Antibody swaps against the molybdopterin synthase sulfur carrier subunit

The target is the molybdopterin synthase sulfur carrier subunit from Gammaproteobacteria.

Target sequence: MTPKNYFKILFFGRLRDFSKNIKNEIPVSDEIKCVEDVILYLDTLNPYLGKELRKPFTLVSVNKNLVKTDFPIVGGEEVAFLPPVTGG

Starting antibody Fv, numbered sequentially along each chain: VH: QVQLVQSGAEVKKPGASVKVSCKASGYTFTNHAMHWVRQAPGQGLEWMGYIYPEPAPTSYHQNFKDRVTMTRDTSISTAYMELSRLRSDDTAVYYCARLVSHSRKSDGRGIWGQGTTVTVSS VL: DIVMSQSPSSLSASVGDRVTITCKSSQSLFSKWKGRNELAWYQQKPGKSPKLLIYWADKLQSGVPDRFSGSGSGTDFTLTISSLQPEDFATYYCQQYNRHYTFGQGTKLEIK

Predicted structure:
């Protein structure tokens, strides 16, 4: 369970290669009010990660529900970034 | 054409509850937050909170947190606001609205329902 | 909550006048990541829903006449009507969306 003053950030698949030096929590602030803001924040930490996260096939979930980047977040949510599932 | 159509006027006694509906059409209901804003007679606009229809997280202004419940039925593209333990100073017009998103990439904003008058009197 | 203060509370003006309405916030509305101020302006006529005029402080909403403009940054914002028309007599509200959502108290614009 993520404390209300933080967001938990998870990366799956190949996205983990871009996130090894990034903490899995980010503090709540007036600069982070939707998923797009999380992507903008992560871009400041690692521009290669930011580029990958903005690709149209990258999926994002909030508390295990797939959402669009305008989805609002307030604090305590788990935000996960996923590459698309490859067909089998 | 995007529309928000609200339920009709309500007259209530103090202590009762009211549930206002807001039916959306002309856009994908689940892609946008629905806000509720009220306006007491002769007064300004007061933000009450929002619901994002899927998976229905809510954010309520502290003044209403103990008395307001926002819900929705995605099968009929309808949002609901319920206000309990009504007082005479809850008399107002209640609006649903799509306000400006924090995302620069969001489309569609500035859409308001026609308002629902709720009168609370003994 | 961020407090929004509008000035003046009311004013009278004639058709053709240039009108300015100001809005002050108790803290900065600037979002550094977006490079924009999180402020909107609304028009409301009696018995009607508010109508969005300006968002991101200076962006004109589709369908709004270009005689309306917004300016300002940080804590100080202005709505300008360059040449007042008969249909512009209304109450105007600013609204911040930097932290939660707060409206100003309104400015009533009346015909002189």
């Amino acid at each position: 369970m993520t404390p209300k003053n933080y967001f938990k950030i998870l990366f799956f698949g190949r996205l983990r290669d871009f996130s090894k030096n990034i903490k899995n929590e980010i503090p709540v602030s007036d600069e982070i009010k939707c998923v797009e803001d999380v992507i903008l924040y992560l871009d400041t930490l690692n521009p290669y990660l930011g580029k990958e996260l903005r690709k149209p096939f990258t999926l994002v979930s909030v508390n295990k529900n797939l959402v669009k980047t305008d989805f609002p977040i307030v604090g305590g949510e788990e935000v996960a970034f996923l590459p698309p599932v490859t067909g089998g | 054409q995007v529309q928000l159509v609200q339920s009709g006027a309500e007259v209530k006694k103090p202590g009762a509850s009211v549930k206002v509906s807001c039916k959306a059409s002309g856009y994908t209901f689940t892609n946008h937050a629905m806000h509720w804003v009220r306006q007491a007679p002769g007064q300004g606009l007061e933000w009450m909170g929002y619901i994002y229809p899927e998976p229905a997280p809510t954010s309520y202004h502290q003044n209403f947190k103990d008395r307001v419940t926002m819900t929705r039925d995605t099968s009929i593209s309808t949002a609901y606001m319920e206000l309990s333990r009504l007082r005479s100073d809850d008399t107002a017009v209640y609006y649903c609205a799509r306000l400006v998103s924090h995302s620069r990439k969001s489309d569609g904003r500035g859409i308001w329902g026609q308002g629902t008058t709720v009168t609370v009197s003994s | 909550d961020i407090v929004m203060s509008q000035s003046p509370s009311s004013l009278s003006a004639s058709v053709g006048d240039r009108v300015t309405i100001t809005c002050k916030s108790s803290q900065s509305l600037f979002s550094k990541w977006k490079g924009r101020n999180e402020l909107a302006w609304y028009q409301q006529k009696p018995g009607k829903s508010p109508k969005l005029l300006i968002y991101w402080a200076d962006k004109l909403q589709s369908g709004v006449p270009d005689r309306f403009s917004g300016s300002g940054s940080g804590t100080d914002f202005t709505l300008t009507i360059s040449s007042l028309q008969p249909e512009d007599f209304a109450t105007y509200y600013c609204q911040q969306y930097n932290r939660h959502y707060t409206f100003g108290q309104g400015t009533k614009l009346e015909i002189k």

All structures and effects on binding described here come from computation, and none has been measured.

The first mutant, VH P55L with VL N98Y, has stronger predicted binding than the starting design and becomes the baseline. VL Tyr98 keeps the asparagine's backbone hydrogen bond with target Lys33, lies against target Asp30 and Glu31, and adds a hydrogen bond to Glu31. VH Leu55 touches target Asn65 and Phe71, as the proline did. VH Arg104 loses its salt bridge to target Glu36. The tyrosine's reach may explain the gain, but neither swap is tested alone.

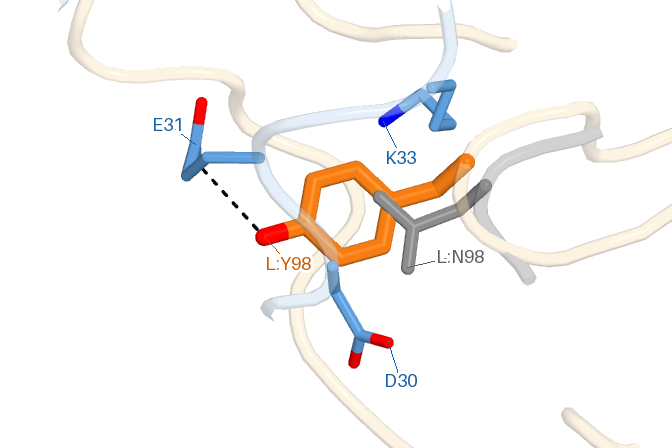
VL N98Y, with the old side chain in gray, the new one in orange, and target Asp30, Glu31 and Lys33 in blue. Dashes in these pictures mark polar contacts in a single prediction; the text follows the consensus of the predictions, so the two can differ.

VH S103A with VL F30S leaves predicted binding about the same, and the baseline stands. VH Ala103 gives up the serine's hydrogen bond to target Glu36 but rests against that residue and Asp70, so the hydroxyl appears dispensable. VL residue 30 only grazes target Glu31, whether phenylalanine or serine.

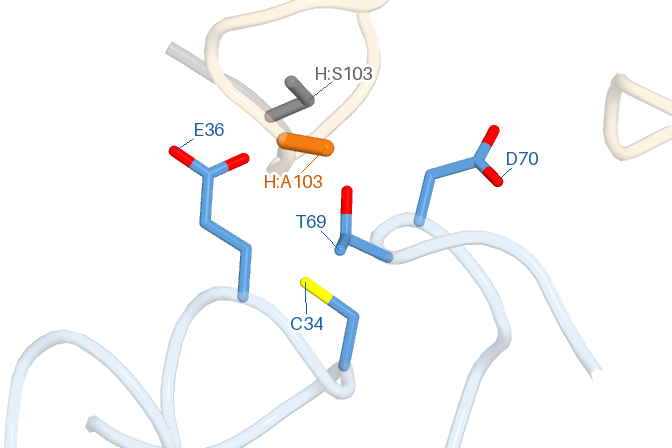
VH S103A beside target Cys34, Glu36, Thr69 and Asp70.

For VH H102R/R104S with VL W33L, the predicted effect is positive, and all three swaps are kept. Where VH His102 leaned on target Lys33, the arginine forms a salt bridge with target Asp37 and hydrogen bonds to the backbone of Asp30 and Glu31. A long cation plausibly suits this acidic patch. VL Leu33 retains the tryptophan's contacts with target Glu31 and Tyr41, trades Ile32 and Thr44 for Leu40, and adds a backbone hydrogen bond with Glu31. VH residues 103 and 104 lose their bonds to target Glu36, which now pairs with VL Lys34.

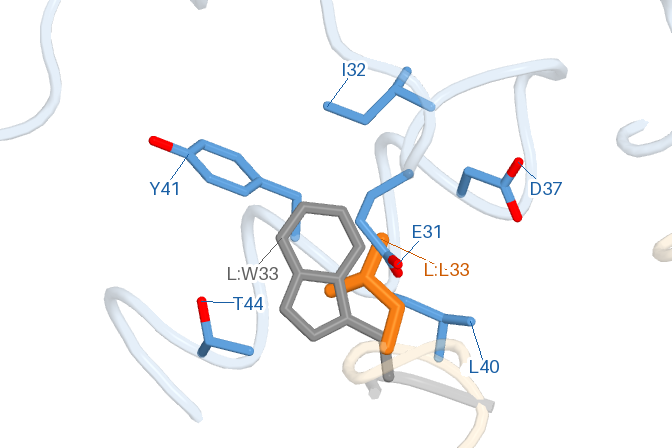
VL W33L among target Glu31, Ile32, Leu40, Tyr41 and Thr44.

The mutant VH Y50D/L55V/R102A has much weaker predicted binding and is dropped. VH Ala102 touches target Lys33 but cannot supply the arginine's salt bridge or hydrogen bonds. VH Asp50 loses the tyrosine's contact with target Pro72, while VH Val55 keeps the leucine's partners. The losses at VH 102 and 50 are the likelier causes.

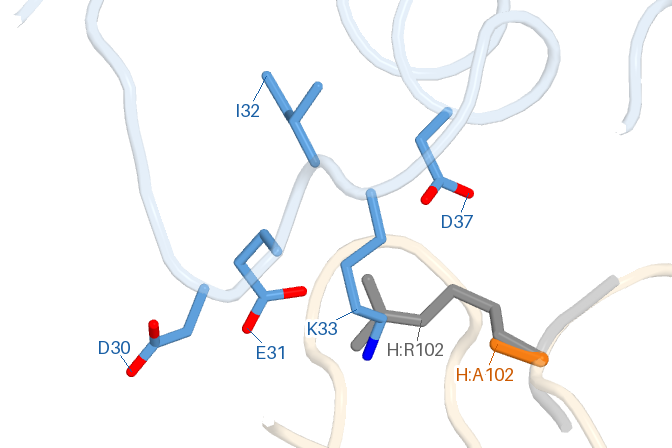
VH R102A near target Asp30, Glu31, Lys33 and Asp37.

With VH K105E and VL S31Y/R99E, predicted binding is weaker, so the baseline is unchanged. VL Arg99 had a salt bridge to target Asp30, and the glutamate puts a like charge there, which probably repels. VL Tyr31 hydrogen bonds to target Asp37, whereas the serine bonded to Glu31. VH residue 105 has no lasting contact in either form.

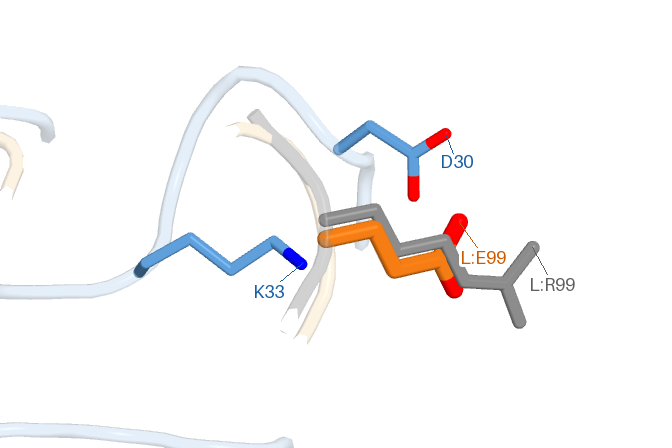
VL R99E with target Asp30 and Lys33.

Pairing VH N31D with VL K34R has a positive predicted effect and sets a new baseline. VH Asp31 adds a salt bridge to the asparagine's contact with target Lys68. VL Arg34 bridges both target Glu36 and Asp37, where the lysine bridged only Glu36, and stays against Leu40. Both swaps appear to improve charge pairing, the broad guanidinium group being well shaped to span neighbouring acids on a helix.

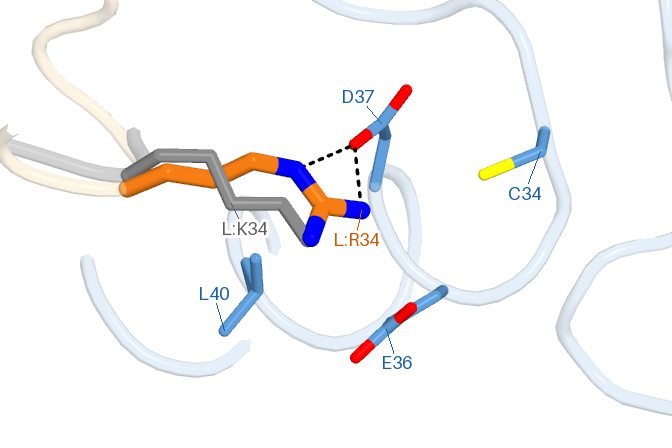
VL K34R alongside target Glu36, Asp37 and Leu40.

VH E54Q/K105D makes little difference to predicted binding and is not retained. VH Gln54 hydrogen bonds to the backbone of target Leu66 and meets Val67, in a loop the glutamate only brushed. VH Asp105 just reaches target Glu36. VH Asp31 loses its salt bridge to target Lys68, which may offset any gain.

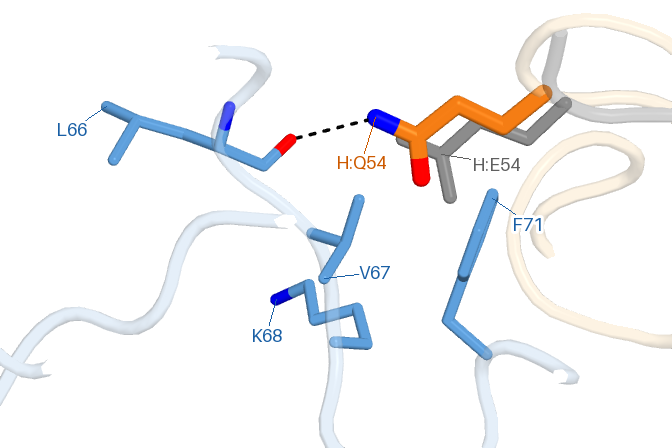
VH E54Q beside target Leu66, Val67, Lys68 and Phe71.

VH G110D with VL S31H gives stronger predicted binding, and both swaps carry forward. VL Ser31 hydrogen bonded to target Glu31; the histidine bonds to that residue's backbone and also rests against it. VL Lys32 gains packing against target Glu31 as VL Leu33 loses it. A closer fit to this loop may help. VH residue 110 has no persistent target contact before or after, so the contacts cannot explain any part it plays.

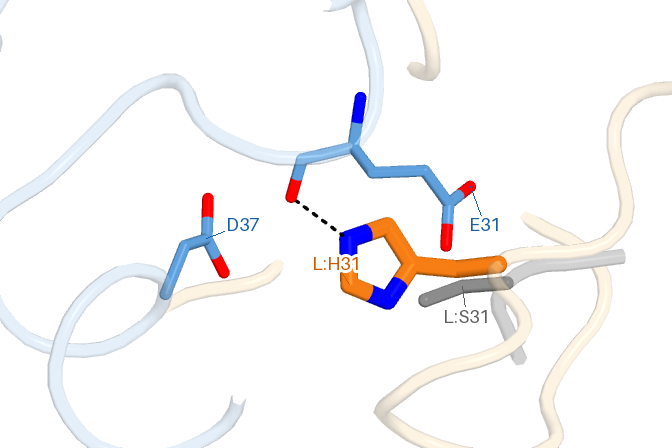
VL S31H with target Glu31 and Asp37.

The predicted effect of VH L55D with VL L33K is strongly negative, and the mutant is discarded. VH Asp55 keeps target Phe71 but loses Asn65. VL Lys33 touches target Leu40 and Thr44, giving up Tyr41 and the backbone bond with Glu31. VH Arg102 also loses its bond to target Glu31. Each swap puts a charge where leucine met a largely nonpolar surface, probably at a cost in desolvation.

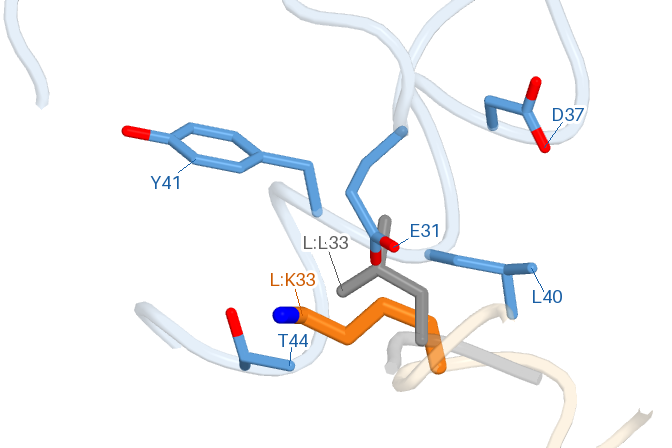
VL L33K among target Glu31, Leu40, Tyr41 and Thr44.

Combining VH E54Q with VL H31Y weakens predicted binding, and the baseline holds. VH Gln54 again bonds to the backbone of target Leu66. VL Tyr31 exchanges the histidine's bond to the target Glu31 backbone for one to Asp37, and VL Leu33 loses its backbone bond with target Glu31. Since the glutamine appeared earlier in a neutral mutant and the tyrosine in an unfavorable one, suspicion falls on the tyrosine.

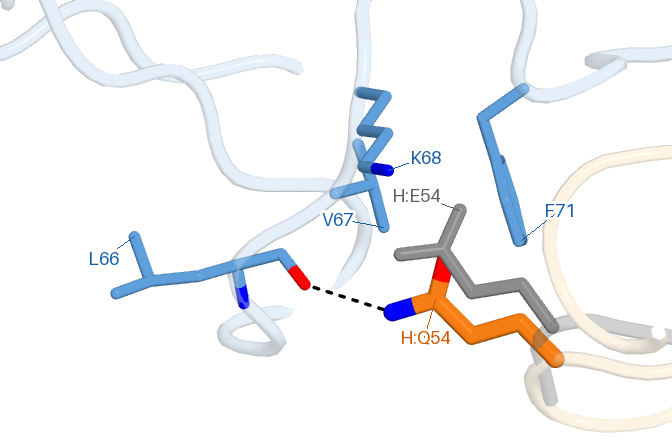
VH E54Q near target Leu66, Val67, Lys68 and Phe71.

For VH Y52L with VL L33I, predicted binding is far weaker, and neither swap is kept. VH Leu52 still touches target Asp70 and Pro72, but lacks the tyrosine's hydrogen bond to Asp70 and its contact with Phe71. VH Tyr50 also parts from target Pro72. VL Ile33 stays on target Leu40 and Tyr41 and adds Thr44, but loses the backbone bond with Glu31. Hydrophobic character alone seems insufficient at one or both positions.

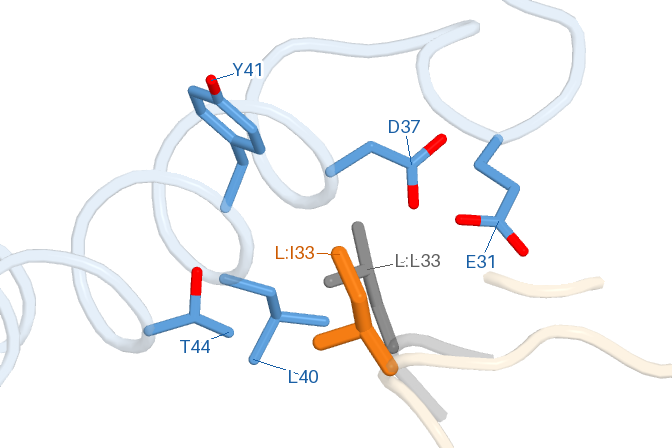
VL L33I with target Glu31, Leu40, Tyr41 and Thr44.

VH Y50T/R102Q with VL Y98F has a large negative predicted effect and is set aside. Neutral VH Gln102 only skims target Lys33 and Asp37, without the arginine's salt bridge or hydrogen bonds. VH Thr50 loses the contact with target Pro72, and VL Phe98 has no hydroxyl to offer target Glu31. VH Tyr52 also loses its bond to target Asp70. The cost cannot be divided among the swaps.

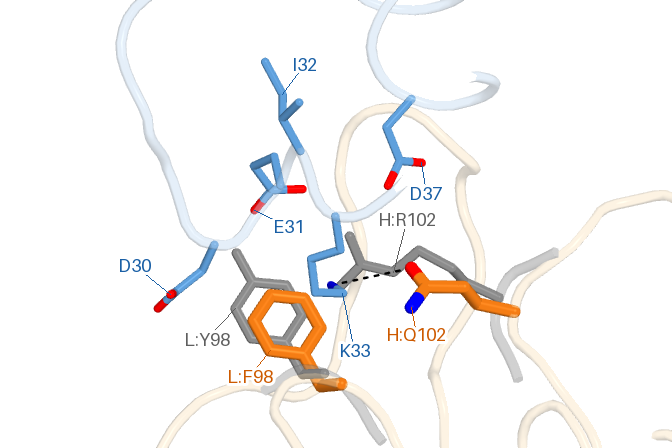
VH R102Q and VL Y98F around target Asp30, Glu31, Lys33 and Asp37.

Predicted binding for VH T30Y/E54M is essentially unchanged, and the baseline remains. VH Tyr30 finds no stable partner, where the threonine scarcely reached target Lys68. VH Met54 adds target Phe71 to the glutamate's contact with Val67, with no evident benefit.

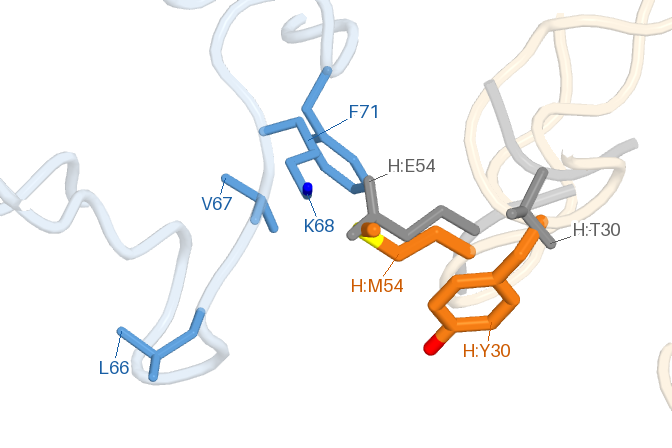
VH T30Y/E54M near target Leu66, Val67, Lys68 and Phe71.

The mutant VH E54Q/K105S has a neutral predicted effect and is not adopted. VH Gln54 once more bonds to the target Leu66 backbone. VH Ser105 replaces the lysine's salt bridge to target Asp70, present in this baseline, with a hydrogen bond, and removes a positive charge close to target Lys68. The lost attraction and relieved repulsion may cancel.

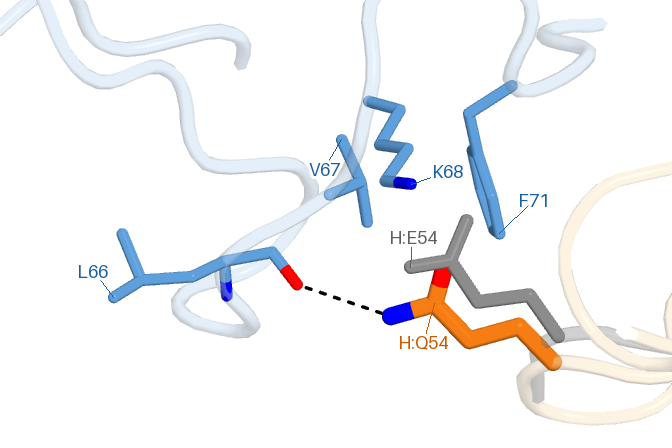
VH E54Q alongside target Leu66, Val67, Lys68 and Phe71.

With VH Y52F and VL L33H/R34S, predicted binding is much weaker, and the swaps are rejected. The antibody is modelled in a different orientation. VH Phe52 leaves target Asp70, Phe71 and Pro72 for Ser29 and Asp30, while VL His33 moves from target Leu40 and Tyr41 to Cys34 and Pro72. VL Ser34 makes nothing to replace the arginine's salt bridges. Removing several anchors together probably undermines the original arrangement.

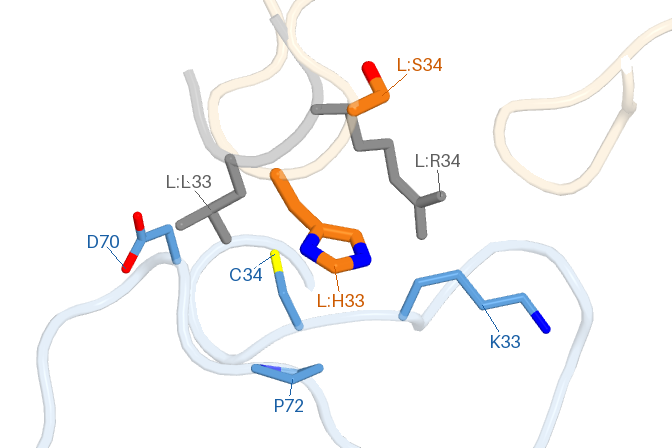
VL L33H/R34S, with the old binder laid onto the new pose, near target Lys33, Cys34, Asp70 and Pro72.

The best design overall carries VH N31D/P55L/H102R/R104S/G110D and VL S31H/W33L/K34R/N98Y. Its predicted binding is far stronger than that of the starting design, and its interface is modelled with confidence.

Final sequence: VH: QVQLVQSGAEVKKPGASVKVSCKASGYTFTDHAMHWVRQAPGQGLEWMGYIYPELAPTSYHQNFKDRVTMTRDTSISTAYMELSRLRSDDTAVYYCARLVSRSSKSDGRDIWGQGTTVTVSS VL: DIVMSQSPSSLSASVGDRVTITCKSSQSLFHKLRGRNELAWYQQKPGKSPKLLIYWADKLQSGVPDRFSGSGSGTDFTLTISSLQPEDFATYYCQQYYRHYTFGQGTKLEIK

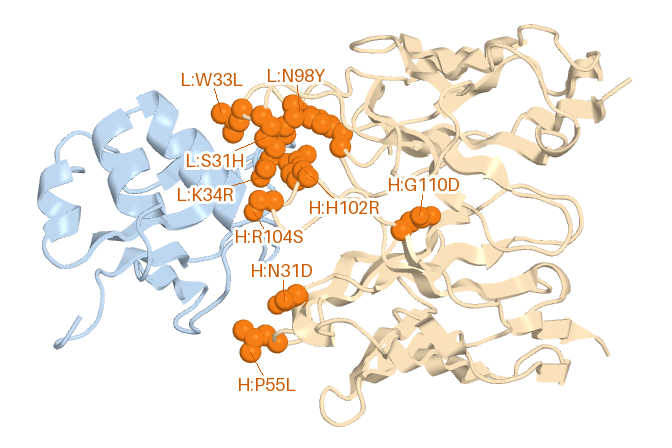
The whole final complex, with the target in pale blue, the binder in pale orange, and side chains that differ from the start as orange spheres.

The predictions favor long cations facing the target's acidic stretch: VH Arg102 at Asp37 and the Asp30 and Glu31 backbone, VL Arg34 at Glu36 and Asp37, and VL Arg99 at Asp30. Around target Glu31 they favor rings that can also hydrogen bond to it, as VL His31 and Tyr98 do, with VL Leu33 covering target Leu40 and Tyr41. On the target loop from Asn65 to Pro72, they favor tyrosines at VH 50 and 52, leucine at VH 55, and an acid at VH 31 opposite target Lys68. VH 30, 54, 103 and 105 and VL 30 appear more tolerant.

Because the swaps come in groups, each single-position preference is an inference. With that limit, the predictions argue against an acid facing target Asp30, charges replacing the leucines at VH 55 and VL 33, tyrosine at VL 31, and any shortening of the interface arginines or the VH 50 and 52 tyrosines.